# A nanobody against a halobacterial PadR regulator

One aspartate on a helix of the target meets three binder side chains at once: an arginine pairs with its charge, a tyrosine hydrogen-bonds to it, and a phenylalanine rests against it. The target is a PadR-family DNA-binding transcriptional regulator from Halobacteria, and the binder is a 119-residue nanobody. None of these binders has been made or tested, so every structure and binding effect is a computed prediction.

Target sequence: MYDLTGFQRDLLLVVAGLEEPHGLAIKEKMEDYYEKEVHHGRLYPNLDTLVEKGLIEKGERDKRTNYYTLTARGDREITDRQEWEGAYLSE

Starting nanobody: QVQLVETGGGLVQPGGSLRLSCAASGFTVSEIWIGWARQVPGKGLEWVSRIYPNGRAFYQDSVKGRFTISRDNAKSTVYLQMNSLKPEDTAVYYCAKLVLEHRTLGLLWGQGTQVTVSS

Predicted structure:
């Protein structure tokens, strides 16, 4: 988690919360949260970074559509971060 | 309105079993990340189990093989079956869901249910 940007951390949570989302589904949720447009040129390179780090997997549903799924490592990164935050915040 | 209510806690002897229930309202349990965390006295919050929209389940190593998370979509309820309970499992157990709507990205928590494992 410490080596992710804020955008990449939010992106990881959105992927975790959806059932095998494609890029448009992820884009819509990110735009809802930010209240502004999230361009393809920002979205897809950051998804690829999460794939390179092994936090999500990229699959091909068809030749024009990719989907993303959280890995076991991605799940652990999310939950380790939440526990670390809890150590500093009143619970 | 979205709400989570935990039930099923109580006092149980070591080696015993309990089933916790998390009744959900205002959303569909099969379409969202939901999980169980526990607050052990004198320690921080720790995740116990999570179930994802695709049905995959994850467990903390200390409970793997003893605890099972499941969901019943018809009852809008997520369960945590806890077997072979140990004194160190004593905690307040909370269910939580991921919130991805209304300009929110975070967790919604229930009020918790006490589990005590003691002779």
């Amino acid at each position: 988690m410490y080596d992710l940007t804020g955008f990449q951390r939010d992106l990881l949570l959105v992927v975790a919360g959806l059932e095998e989302p494609h890029g448009l589904a992820i884009k819509e949720k990110m735009e809802d949260y930010y209240e502004k447009e999230v361009h393809h040129g920002r979205l897809y390179p950051n998804l690829d970074t999460l794939v390179e780090k092994g936090l999500i997997e990229k699959g091909e549903r068809d030749k024009r559509t990719n989907y993303y799924t959280l890995t076991a490592r991605g799940d652990r990164e999310i939950t380790d971060r939440q526990e670390w935050e809890g150590a500093y915040l009143s619970e | 309105q979205v709400q989570l209510v935990e039930t099923g806690g109580g006092l149980v002897q070591p080696g015993g079993s309990l089933r916790l229930s998390c009744a959900a309202s205002g959303f569909t349990v099969s379409e969202i990340w939901i999980g169980w965390a526990r607050q052990v006295p004198g320690k921080g919050l720790e995740w116990v189990s999570r179930i994802y929209p695709n049905g995959r389940a994850f467990y903390q190593d200390s409970v793997k093989g003893r605890f099972t998370i499941s969901r019943d979509n018809a009852k809008s309820t997520v369960y945590l079956q806890m077997n072979s309970l140990k004194p160190e499992d004593t905690a307040v157990y909370y269910c939580a869901k991921l919130v991805l709507e209304h300009r929110t990205l975070g967790l919604l928590w229930g009020q918790g249910t006490q589990v005590t494992v003691s002779s």

Numbering runs sequentially along each chain and follows no antibody scheme. The aspartate is target D75, and its partners are R50, Y52 and F58 in the binder's CDR2 loop. Each round makes one mutation in the working design, the best binder so far, which is initially the starting nanobody.

## CDR1 and CDR3 along the target's N-terminal half

How does W33M, in CDR1, change affinity for the target? It probably leaves it about unchanged, by prediction, and the working design keeps W33. The tryptophan only grazes target A16 and G17, and methionine grazes A16, so there seems to be little contact to lose. Elsewhere, binder L105 stops packing against target L13.

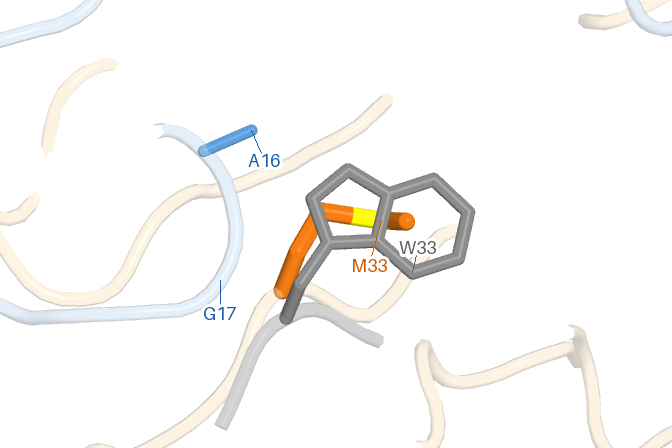
W33M beside target A16 and G17, with the old side chain in gray, the new one in orange and target residues in blue. The close-ups each come from a single predicted structure, whose polar contacts are dashed; a bond that most other predictions lack is treated as absent in the text.

Does the CDR3 variant R103I bind more tightly or more loosely than the working design? Far more loosely, the prediction says, so R103 stays. Arginine lies against target E35 and forms a salt bridge with it. The isoleucine variant cannot be placed reliably, but a short, uncharged side chain would have no way to keep that pairing.

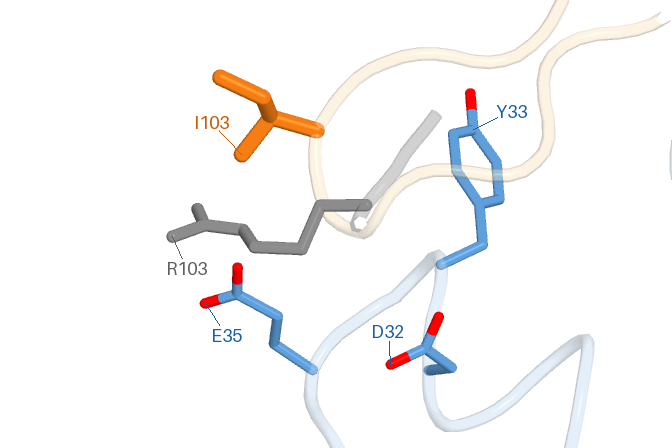
R103I with target D32, Y33 and E35.

What verdict would you give H102P, in CDR3? Unfavourable; predicted binding goes down, and the mutation is dropped. Histidine only brushes target D32, and the proline variant yields no dependable structure, so contacts do not explain the loss. Proline restricts the backbone and removes its amide hydrogen, which may disturb the loop next to binder R103.

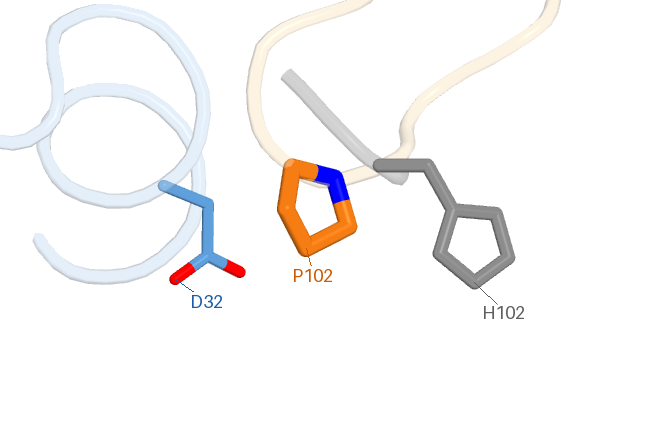
H102P beside target D32.

What does L105Y, also in CDR3, do to affinity? It is predicted to lower it, and L105 remains. Leucine nestles among target D10, L13, V14 and Y33, all on helices. Tyrosine's position is uncertain, but its longer, rigid ring plausibly fits this patch less well.

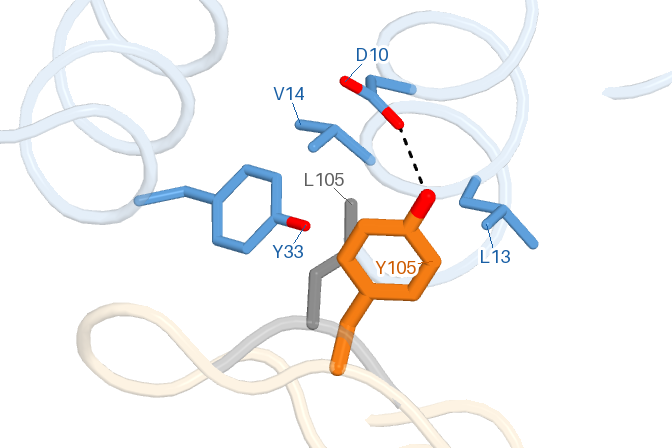
L105Y among target D10, L13, V14 and Y33.

## CDR2 and CDR3 across the helical face

Would F58Y, in CDR2, make the binder hold more tightly or more loosely? Much more loosely, as modelled, so F58 is retained. Phenylalanine sits against target A72 and D75, while the variant has no trustworthy bound arrangement. Tyrosine adds only a hydroxyl, which suggests that the ring's tip has no room for one, or no partner to satisfy it.

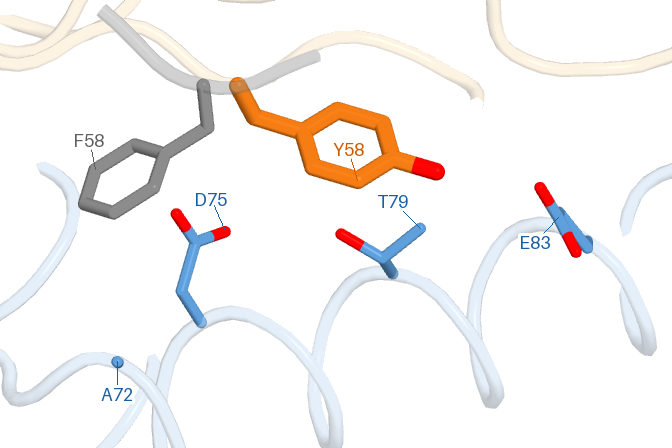
F58Y with target A72, D75, T79 and E83.

How would you judge R103F, back in CDR3? Strongly unfavourable; computed binding falls a long way, and arginine stays. The model cannot settle where phenylalanine goes, and the ring has no charge to offer target E35. An aliphatic and an aromatic replacement now fare alike, pointing to the salt bridge as the likely missing piece.

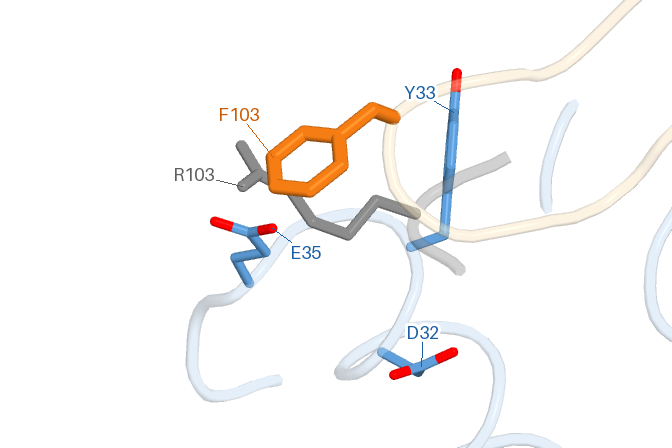
R103F with target D32, Y33 and E35.

How does H102G affect affinity? It is expected to leave it about the same, so the working design keeps H102. Histidine's faint contact with target D32 gives way to faint contacts with D32 and Y33, and the backbone of binder L100 gains a hydrogen bond to target K29. The histidine ring appears dispensable here, which fits the idea that proline's trouble lies in the backbone.

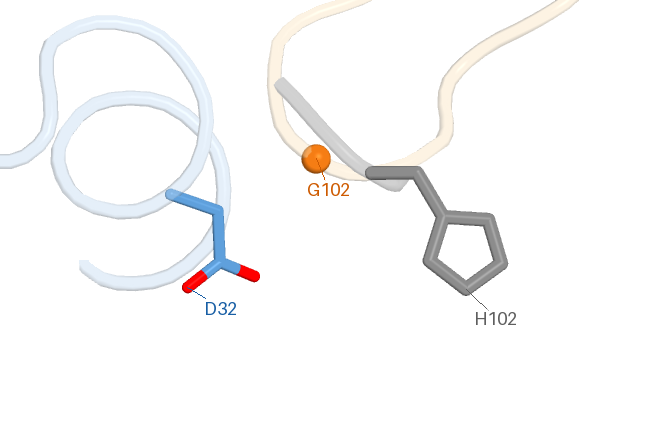
H102G beside target D32.

Is the CDR2 variant F58W a tighter or a looser binder? A far looser one in the prediction, and it is set aside. Phenylalanine's packing against target A72 and D75 has no reliable counterpart in the variant. Tryptophan and tyrosine both add bulk and a polar group, and either feature could be unwelcome so close to the helix.

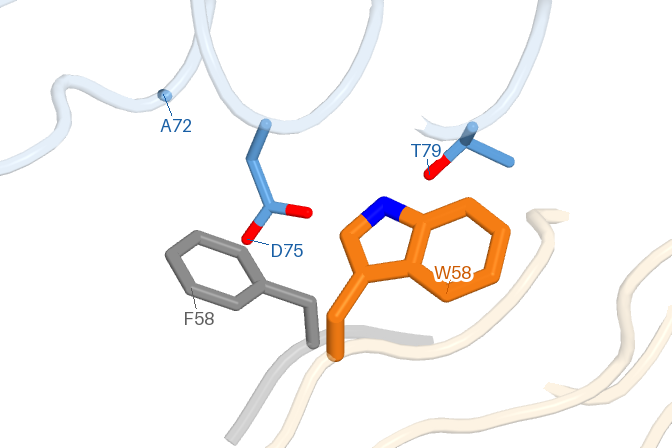
F58W with target A72, D75 and T79.

What is your verdict on L107F, in CDR3? Favourable; predicted binding goes up, and F107 enters the working design. Leucine scarcely reaches target Q82, whereas phenylalanine packs against both L13 and Q82. The larger ring seems to fill space between them, enough to outweigh the loss of a hydrogen bond from the binder's framework residue W47 to target Q82.

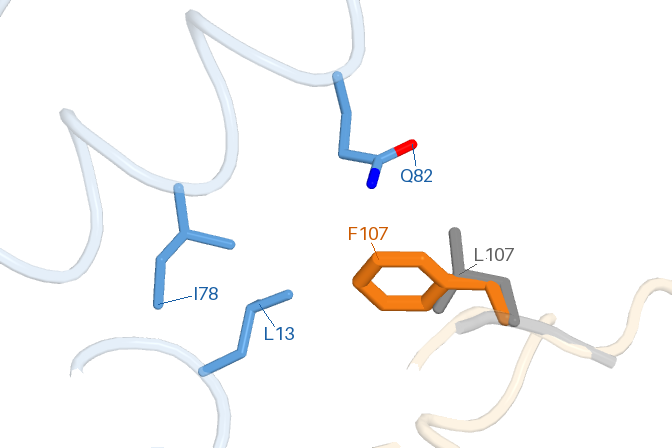
L107F with target L13, I78 and Q82.

How does R50F, in CDR2, change affinity? It probably lowers it greatly, going by the model, and R50 is kept. Arginine forms a salt bridge with target D75 and leans on T79. The variant cannot be positioned with confidence, but the likely cost is covering an acidic group while removing its positive partner.

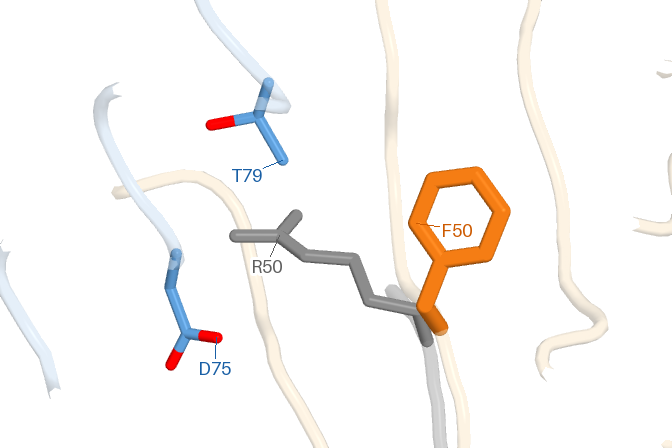
R50F beside target D75 and T79.

Does L105V, in CDR3, tighten or loosen binding? It is predicted to loosen it a great deal, so leucine stays. Valine still meets target L13 and Y33 but gives up leucine's packing against D10 and V14. A hydrogen bond from the backbone of binder R103 to target D32, present in the working design, also goes. Valine is shorter and apparently cannot span the patch.

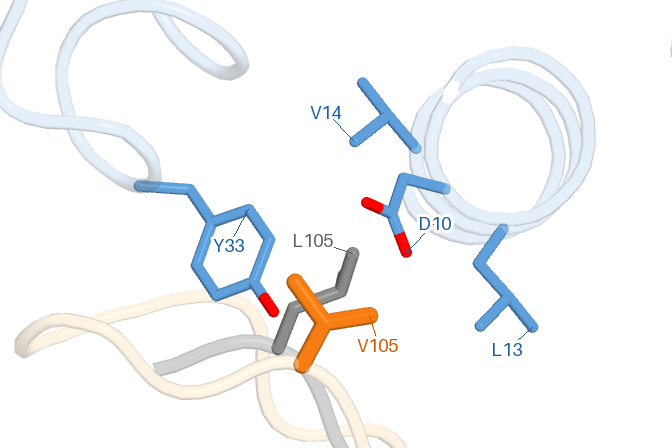
L105V among target D10, L13, V14 and Y33.

## CDR1 at the rim

How would you rate E31N for binding? Favourable; modelled binding rises, and N31 is carried forward alongside F107. Glutamate merely skims target G17, while asparagine hydrogen-bonds to E19 in the adjoining target loop. A neutral amide can donate a hydrogen bond to that carboxylate, and the swap may also relieve repulsion between two acids.

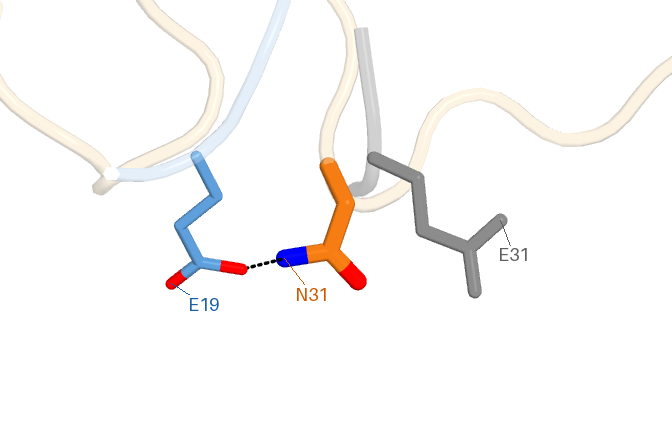
E31N beside target E19.

What does W33M do to affinity with N31 and F107 in place? This time it is predicted to raise it, and M33 joins the working design. Tryptophan lightly touches target A16, and methionine lightly touches A16 and G17, a difference too small to explain the gain. The same mutation is neutral in the starting nanobody, so its value appears to depend on the surrounding sequence.

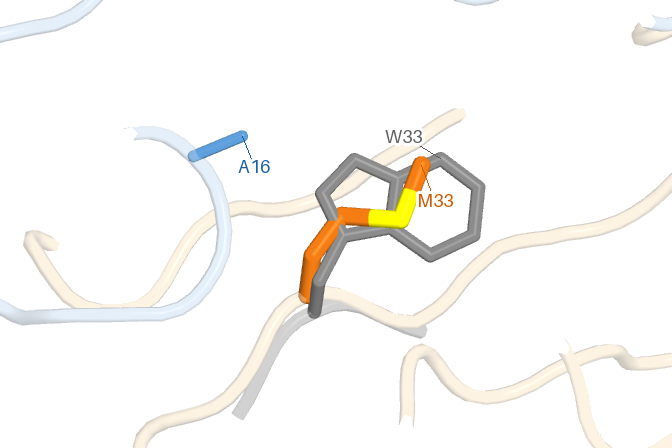
W33M beside target A16.

## CDR3 beside target K29 to E35

Does the E101D variant bind more tightly or more loosely than the working design? More loosely, as computed, and E101 remains. Glutamate grazes target K29 and D32, while the shorter aspartate grazes only D32. Binder H102 gains packing against target D32 and hydrogen bonds to D32 and E35, but binder R103 loses its backbone hydrogen bond to D32. The rearrangement may cost more than the new contacts return.

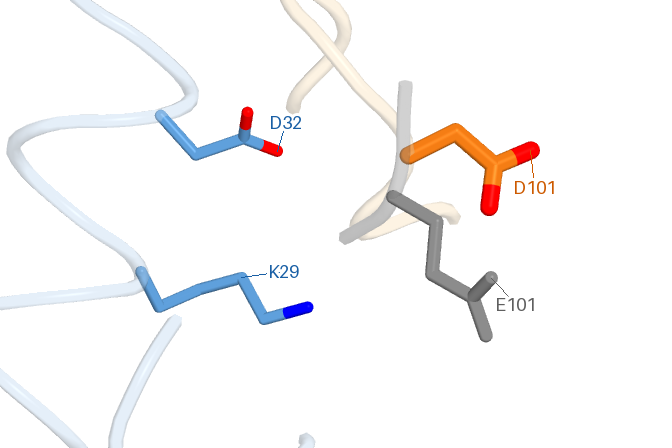
E101D with target K29 and D32.

What verdict does H102K deserve? Unfavourable; expected binding declines, and histidine stays. Lysine trades a slight touch on target D32 for packing against E35. Meanwhile binder L100 comes away from target K29, and the hydrogen bond from binder R103's backbone to target D32 is replaced by one between their backbones. As with proline, the harm may come from disturbing neighbouring residues, even though a positive charge looks suited to this acidic patch.

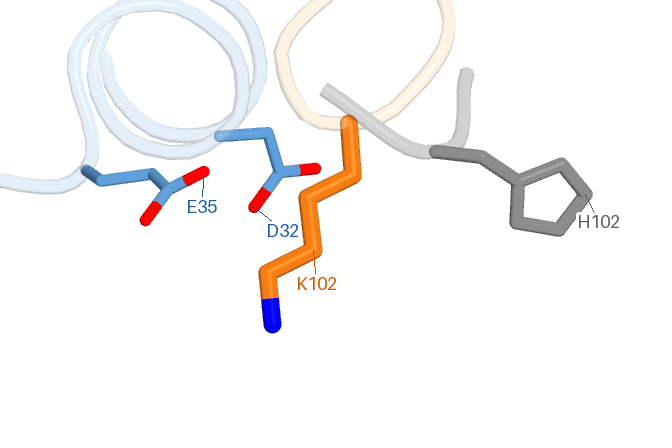
H102K with target D32 and E35.

How does L105N alter affinity? It is predicted to lower it sharply, and L105 is retained. Of leucine's target partners D10, L13, V14 and Y33, asparagine keeps only Y33. Binder L100 also loses its packing against target L18 and K29, and binder R103 its backbone hydrogen bond to D32. New contacts from binder H102 to target E35 and the backbone of D32 do not compensate. Asparagine is close to leucine in size, so its polarity is the probable mismatch with this largely nonpolar patch.

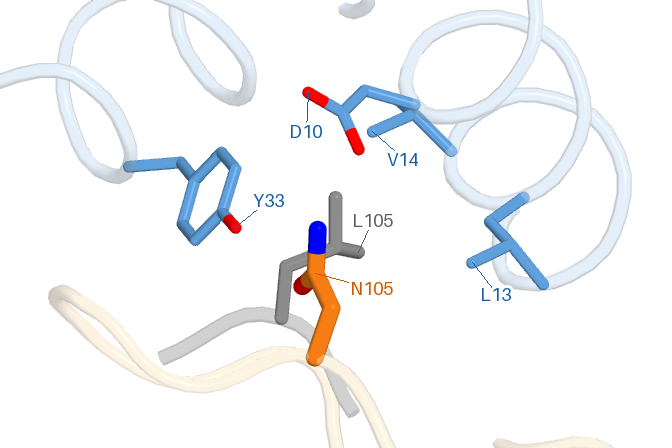
L105N among target D10, L13, V14 and Y33.

## CDR1 facing target E19

Would N31S give a tighter or a looser binder? A looser one, according to the prediction, so N31 stays. In the current working design, asparagine only brushes target G17 and E19, without the hydrogen bond seen earlier. Serine brushes G17 alone. It may be too short to reach E19, though such faint contacts are thin evidence.

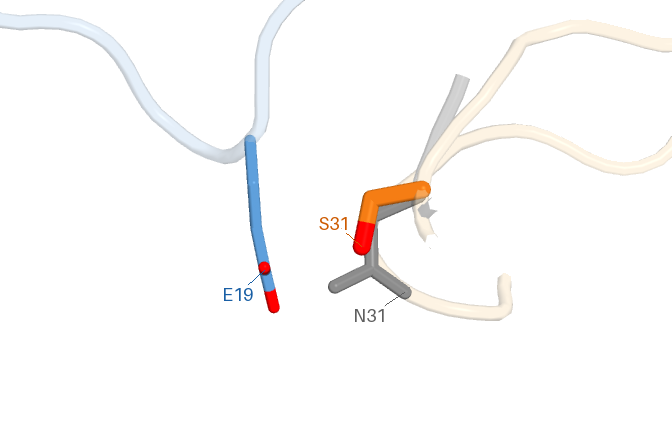
N31S beside target E19.

How would you judge N31H? Neutral; predicted binding is about flat, and the working design keeps N31. Histidine forms a hydrogen bond to target E19 in place of asparagine's light contacts with G17 and E19. Both side chains can reach that glutamate without bringing a negative charge, which may be why they perform alike.

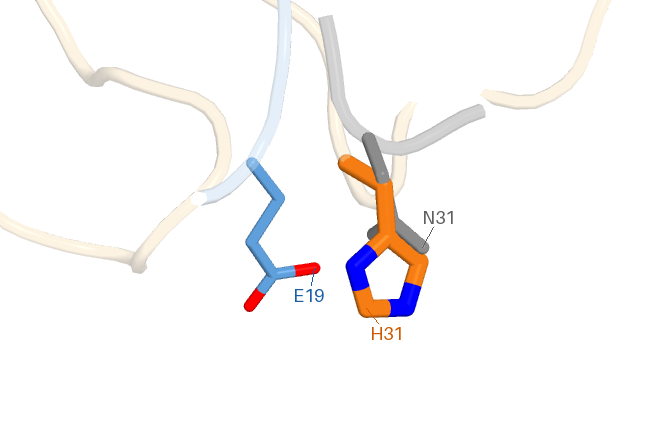
N31H beside target E19.

## The interface as a whole

The best design in the series carries E31N, W33M and L107F. It is predicted to bind far better than the starting nanobody, and its interface is modelled with confidence.

Final nanobody: QVQLVETGGGLVQPGGSLRLSCAASGFTVSNIMIGWARQVPGKGLEWVSRIYPNGRAFYQDSVKGRFTISRDNAKSTVYLQMNSLKPEDTAVYYCAKLVLEHRTLGFLWGQGTQVTVSS

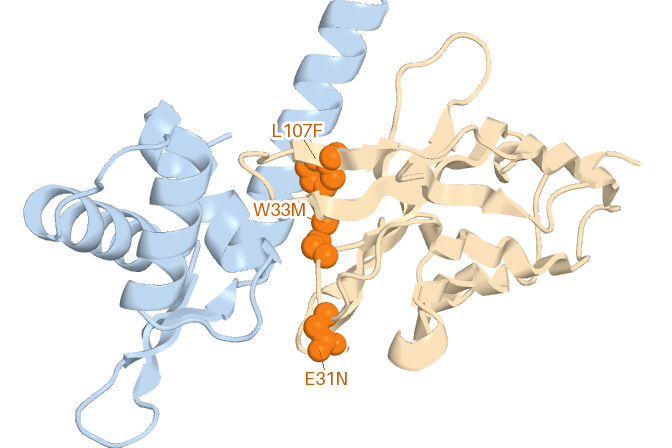
The whole final complex, with the target in pale blue, the binder in pale orange and the side chains that differ from the start as orange spheres.

The predictions favour a binder that pairs two of the target's acids with arginines: R50 for target D75, and R103 for target E35. Every hydrophobic replacement tried at these positions is very costly. They also favour closely fitted nonpolar side chains, with F58 against target A72 and D75, and L105 among target D10, L13, V14 and Y33. Larger rings are best avoided at binder position 58, as are bulkier, shorter or polar residues at 105. Extra bulk does help at position 107, where phenylalanine packs against target Q82 in the final complex.

Binder W47, Y52, P53, L98 and L100 supply the rest of the modelled interface, mostly through packing, though no round varies them. At the rim, the predictions prefer asparagine or histidine to glutamate or serine at binder position 31, and methionine to tryptophan at 33 once N31 and F107 are present. In CDR3 they tolerate glycine at 102, but disfavour proline or lysine there and aspartate at 101, probably because these unsettle the stretch of loop that presents R103 to the target.